# Redesigning a minibinder for a Thermotoga maritima electron transfer subunit

The starting design is a 74-residue helical minibinder that rests its first two helices against the putative electron transfer subunit of dihydroorotate dehydrogenase B (NAD(+)) from Thermotoga maritima. All structures and outcomes here are computed, not measured, so real binding may differ.

Target sequence: MERLLLTKKKTIRVNEDTWIVLFEERIDFSPGQFVMLETPKLVRKPFVLGYWEDHTAISVQVKGKGTKWIVEEAEKIKGHGPLGNGFEKPGKGLLIISPTCLTMAEAFRKKMNVDVLVGSRTPFQIPLDHETAVGDEEFLSKLSSTGEYDWYLVSGSRGMEKVCWEHLKGKEVYFSLEEYMGCGIGACKSCAVFTKEGVKHVCTDGPIFRGDELCWS

Starting design: NEEQREITKEVFDYVMEISEKMAKEYPYKAVVKVSIERLKDEANRLIEEYGFDRKLVEELLKEYIEELKKKYLN

A model of the two together, with the target as the first chain:
Amino acid sequence: MERLLLTKKKTIRVNEDTWIVLFEERIDFSPGQFVMLETPKLVRKPFVLGYWEDHTAISVQVKGKGTKWIVEEAEKIKGHGPLGNGFEKPGKGLLIISPTCLTMAEAFRKKMNVDVLVGSRTPFQIPLDHETAVGDEEFLSKLSSTGEYDWYLVSGSRGMEKVCWEHLKGKEVYFSLEEYMGCGIGACKSCAVFTKEGVKHVCTDGPIFRGDELCWS
Amino acid sequence: NEEQREITKEVFDYVMEISEKMAKEYPYKAVVKVSIERLKDEANRLIEEYGFDRKLVEELLKEYIEELKKKYLN
């Protein structure tokens, strides 16, 4: 885990509320790892590391002041990382993701044989070379009609993850739990996820967990 | 000072926001335990890395821990 200072190179609007942010600096990371970025008032927030246009990049959903600042105002951003374990699996995988994971998907495609299904609540404003779905009906239809894969990775809102779990339980399915990350410092004892084996920590044990070890309610 | 108090509140409020999301899925007792650990980690970062006034930060930490317990443990 290292201290970082990232220089924002470019932003690209993906849909109504999500942007890809490219950085000038290159970070060595494994697919699935994330970074903590410092926003105004010193709040640090997690973002999955990835690539876009051959640059280290993140995908940011603008939810409030901090994420808005990252997209609209920031020139240099302090942070720390990479954090979490990398992910690598043989065979053919399917990534089922929200737009906040588009850059992560590019990191996966560089190292593994994967197809990608991207679900969004609003229309995409850029062309994508992945299978896409807009709205719940189209997403469920495309999810139901996918072929067989050796493994699956789901990363998105809790609602998307629950729907995918209902559809994919019984298969080799993994979930990236970035939405529950709360660690600000890299001593990640406070970034917890509940599993059937007990409490685990996102920075040391995750952020990607097998679906059948998670507690679904 | 007032700036340090405001920033400390912003940092701690973010922890409370995450706690609320966790409480939708996980037992309240566990959420409180993890959230207290996170609040303490954040307090230490503000004091040790940014030199915030320890008395000010620890006073707010105590207030937020009590609020967390009231909200989820009664």

Target residues are always labelled as such; all others are the binder's. On helix 1, I7, V11 and Y14 lie along target K41 to K45, while E25 pairs with target R158 and K162. Helix 2 runs from A30, on target F194, past target S190 to Y50, beside target E38.

## Trial 1: I7→W/Y14→A

I7 rests on target K41 and L42, and Y14 on target V43 and K45. Modelled in the complex, this variant seemingly binds about as well as the start, which remains the reference, our best design so far. W7 keeps the same partners, while A14 only grazes target V43. Either the tyrosine is dispensable or tryptophan offsets its loss.

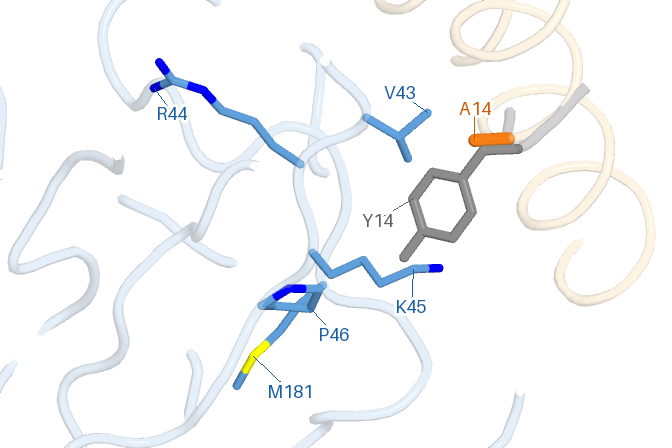
Y14→A, with the old side chain gray, the new one orange, and target V43, R44 and K45 among the blue residues. Each close-up shows one of several predicted models, with close polar atoms joined by dashes; only those that persist from model to model count as bonds in the text.

## Trial 2: M22→Q/Y50→K

M22 brushes target Y180, A192 and F194; Y50 hydrogen-bonds to target E38 and leans on target L42. The prediction suggests better binding, and this becomes the reference. Q22 settles against target Y180 and hydrogen-bonds to the target A192 backbone, which methionine's side chain is ill equipped to do. K50 forms a salt bridge with target E38 while keeping target L42. Either polar contact could explain the gain.

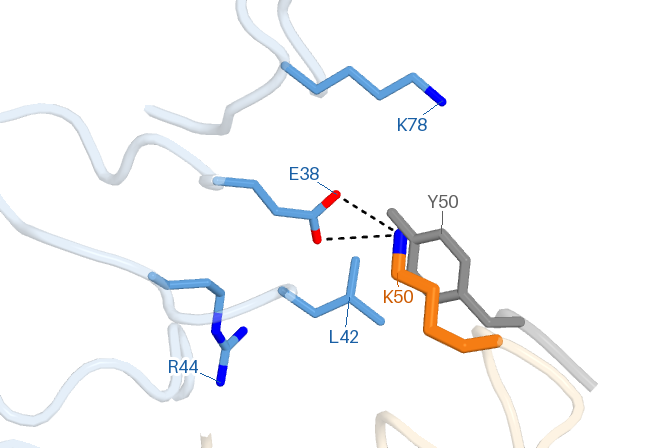
Y50→K beside target E38, L42 and R44.

## Trial 3: A30→E/R38→Y

A30 touches target F194, and R38, on helix 2, hydrogen-bonds to the backbone of target S190 and A192. These substitutions leave predicted binding about as it is, and neither is kept. E30 still meets target F194, and Y38 lies against target G182, C183 and S190, perhaps making up in packing for the lost bonds.

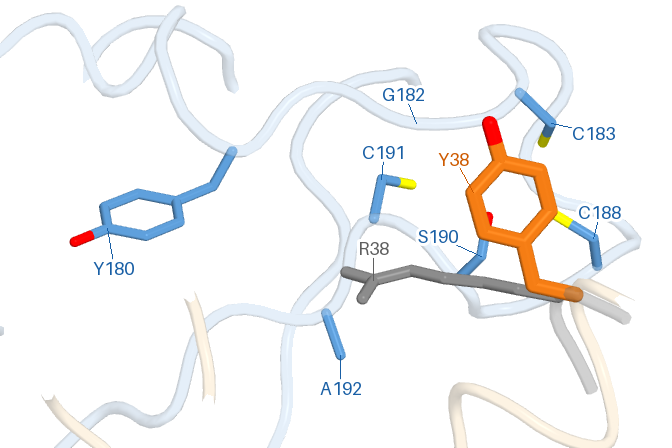
R38→Y with target G182, C183, S190 and A192.

## Trial 4: Y26→H/V31→L

Loop residue Y26 sits on target F194, which V31 hardly reaches. The modelled variant seems no different as a binder, so the reference stands. H26 gains a hydrogen bond to the target A192 backbone as Q22 switches from there to target S190, and L31 makes no lasting contact. The interactions appear mostly reshuffled.

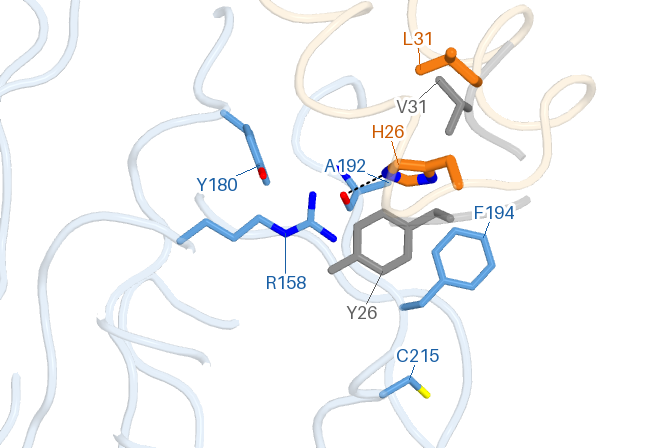
Y26→H/V31→L near target Y180, A192 and F194.

## Trial 5: R38→W/R45→Y

R38 holds the backbone of target S190 and A192; R45 pairs with target E38 and bonds to the target L42 backbone. Modelling suggests poorer binding. W38 moves onto target C183 to I185, and Y45 offers target E38 a hydrogen bond in place of the salt bridge. Losing the arginines' polar contacts, and Q22's backbone bond, probably outweighs the new packing.

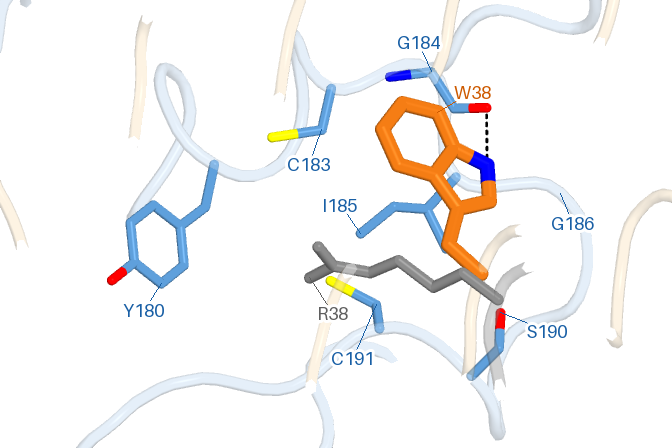
R38→W with target C183, G184, I185 and S190.

## Trial 6: A30→Q/K69→E

A30 lies against target F194, while K69, on helix 3, has no regular target partner. The pair slightly strengthens predicted binding and joins the reference. Q30 stays on target F194, E69 remains uninvolved, and V34 picks up target S190. These contacts do not clearly explain the small gain.

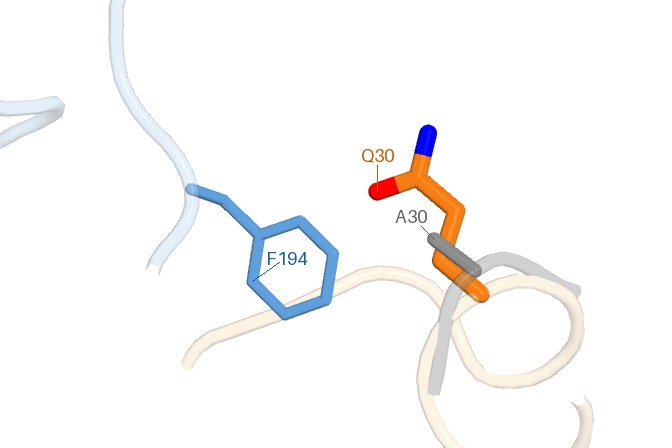
A30→Q beside target F194.

## Trial 7: E10→Y/D41→F

E10 touches target K41. On helix 2, D41 forms a salt bridge with target R44 and touches target C188. In the modelled complex, this variant is seemingly a far weaker binder. Y10 covers target K41 and V43, and F41 meets target C183, A187 and C188. The added aromatic surface may be poor compensation for the lost charge pair.

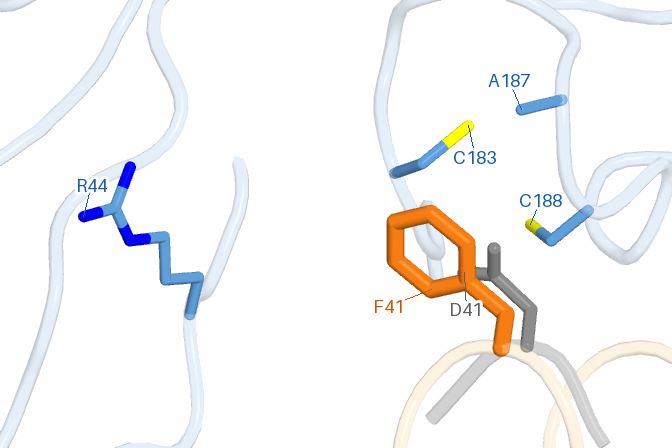
D41→F with target R44, C183, A187 and C188.

## Trial 8: R38→I/D41→Y

In this reference, R38 bonds to the backbone of target Y180 and S190, and D41 pairs with target R44. The calculation suggests far poorer binding. The binder cannot be placed reliably, so its new contacts are unknown, but removing both charged anchors is a plausible cause.

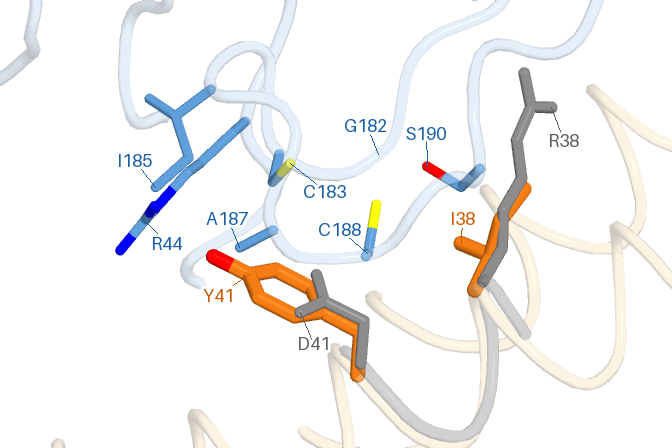
R38→I/D41→Y with target R44, C183, C188 and S190.

## Trial 9: V11→Y/I18→K

On helix 1, V11 nestles against target L42 and V43, and I18 skims target E179 and Y180. These substitutions greatly weaken predicted binding, leaving no trustworthy arrangement to inspect. Tyrosine may be too bulky for valine's place, or position 18 may tolerate charge poorly.

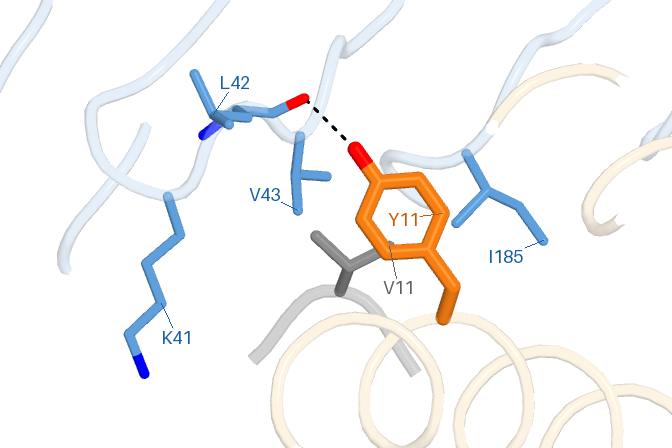
V11→Y with target K41, L42, V43 and I185.

## Trial 10: A23→V/E69→K

Neither A23, on helix 1, nor E69 consistently touches the target. The variant is predicted to bind much like the reference and is not adopted. V23 and K69 also stay off the interface, hinting that the charge at position 69 matters little.

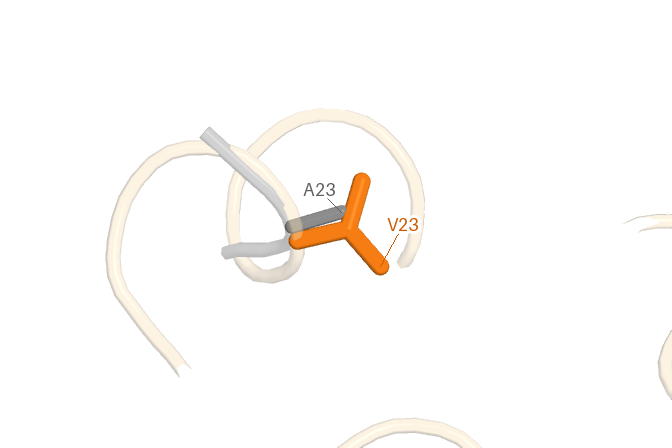
A23→V, with no target residue near enough to draw.

## Trial 11: I18→E/E25→I

I18 lightly contacts target E179 and Y180, while E25 pairs with target K162. Modelling points to far poorer binding. The binder shifts, putting E18 against target C183 and G184 and I25 against target R158, and Q22 loses target Y180 and A192. The missing salt bridge, the new charge at 18, or both may be responsible.

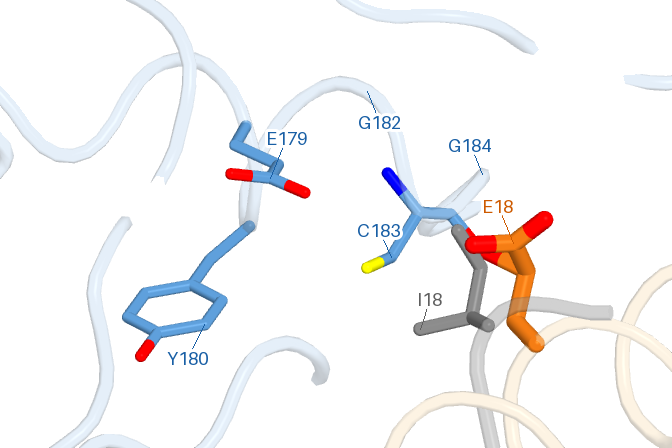
I18→E with target E179, Y180, C183 and G184.

## Trial 12: R38→L/E42→Q

R38 grips the backbone of target Y180 and S190; E42, a turn away, forms a salt bridge with target R44. The pair sharply weakens computed binding, and no dependable placement emerges. Leucine's side chain cannot hydrogen-bond and glutamine is uncharged, so both interactions probably suffer.

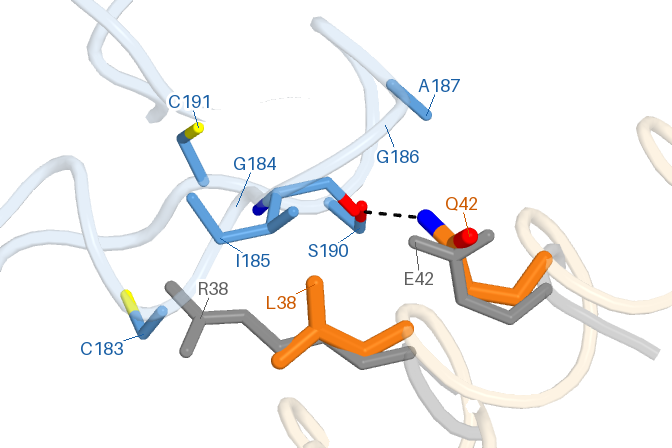
R38→L/E42→Q with target C183, I185, A187 and S190.

## Trial 13: T8→I/L39→F

T8 on helix 1 and L39 on helix 2 have no persistent target contacts. The modelled variant is seemingly a slightly stronger binder and becomes the reference. I8 and F39 stay out of the interface too, but E10 gains a salt bridge with target K65, and R38 bonds to the target M181 backbone. The effect is presumably indirect, perhaps through helix packing.

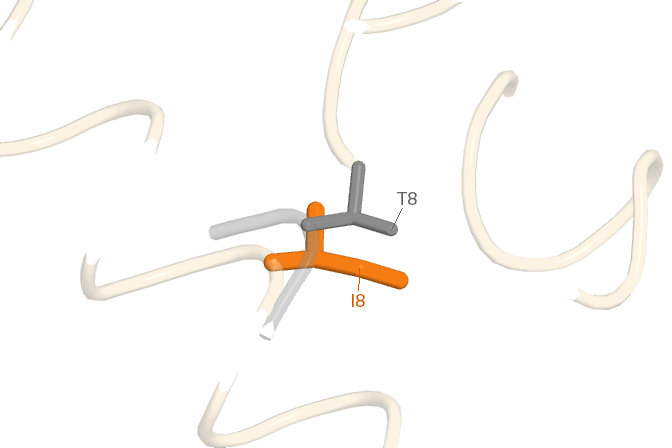
T8→I, with no target residue within drawing range.

## Trial 14: Q30→K/K50→Y

Q30 now only grazes target F194, and K50 pairs with target E38. The prediction suggests poorer binding. K30 rests on target F194, while Y50 returns to a hydrogen bond with target E38. Together with trial 2, this argues for a positive charge at 50, though neither trial changes it alone.

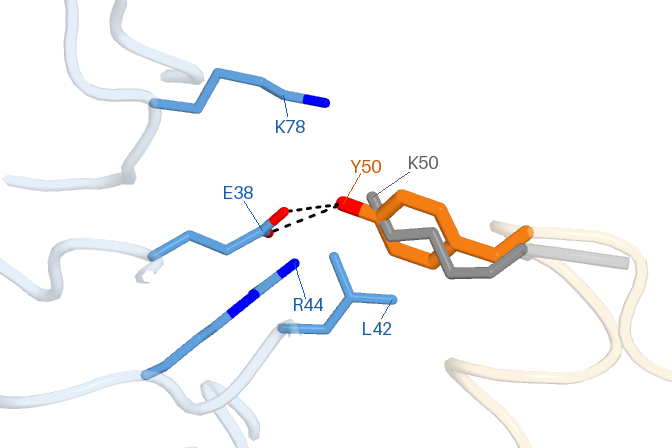
K50→Y beside target E38, L42 and R44.

## Trial 15: Y26→E/R38→W

Y26 covers target V193 and F194, and R38 bonds to the backbone of target Y180 and M181. These substitutions are expected to weaken binding greatly. E26 pairs with target R158, and W38 bonds to target G184 and S190, but the salt bridges from E25 to target K162 and D41 to target R44 disappear. As in trial 5, accommodating tryptophan may disturb contacts elsewhere.

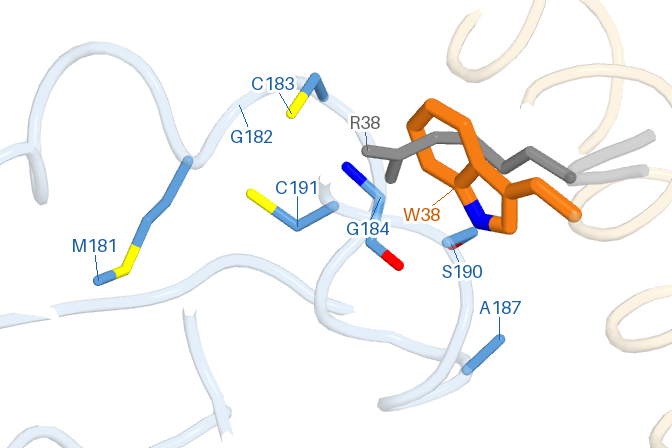
R38→W with target M181, C183, G184 and S190.

## Trial 16: Q22→L/E37→I

Q22 lies on target Y180 and bonds to the backbone of target S190 and A192; E37 just reaches target C188. When modelled, the variant seems a far weaker binder, with no convincing position on the target. Losing glutamine's amide is the likelier cause, given how little E37 touches.

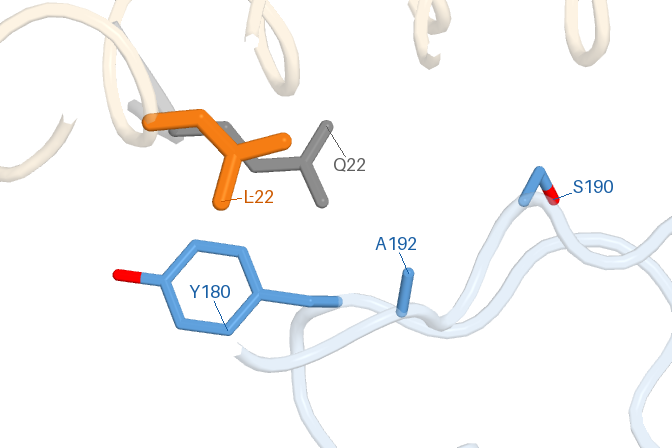
Q22→L with target Y180, S190 and A192.

## Trial 17: Y14→V/D41→V

Y14 leans on target V43 and K45, and D41 pairs with target R44. Computation suggests far poorer binding, and the arrangement is too uncertain to read. Since alanine at 14 is tolerated in trial 1, suspicion falls mainly on the lost aspartate.

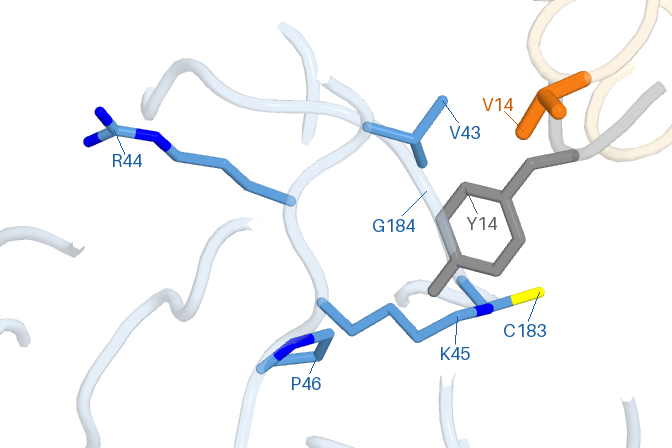
Y14→V with target V43, R44 and K45.

## The final design and what this target wants

The best design comes from trial 13 and carries T8→I/M22→Q/A30→Q/L39→F/Y50→K/K69→E. It is predicted to bind far better than the start, with moderate confidence in the interface.

Final sequence: NEEQREIIKEVFDYVMEISEKQAKEYPYKQVVKVSIERFKDEANRLIEEKGFDRKLVEELLKEYIEELEKKYLN

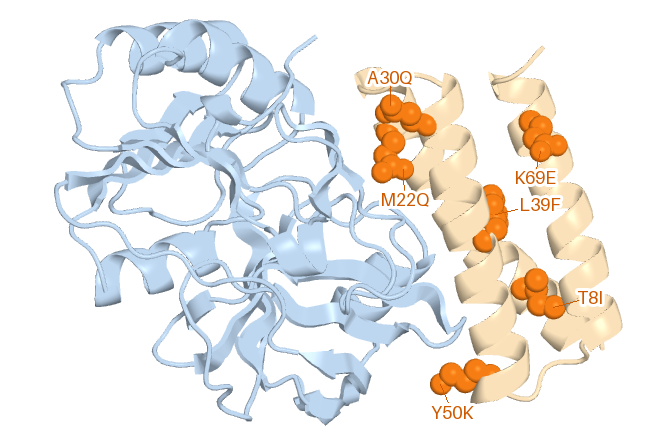
The final complex, with the target pale blue, the binder pale orange and side chains that differ from the start as orange spheres.

The predictions favor complementary charges: acids at 41 and 42 for target R44, an acid at 25 for target R158 and K162, and basic side chains at 45 and 50 for target E38. They also favor hydrogen bonds from Q22 and R38 to the target's backbone around its Y180 and S190, although tyrosine at 38 is tolerated. Packing completes the interface, with I7 and V11 on target L42 and Y26 on target F194.

Because substitutions come in pairs, individual roles remain inferences. Still, the predictions disfavor variants with hydrophobic or aromatic residues at 41, leucine at 22, tryptophan, leucine or isoleucine at 38, or either charge at 18. Against this target, they generally reward keeping a well-placed polar contact over trading it for more hydrophobic surface.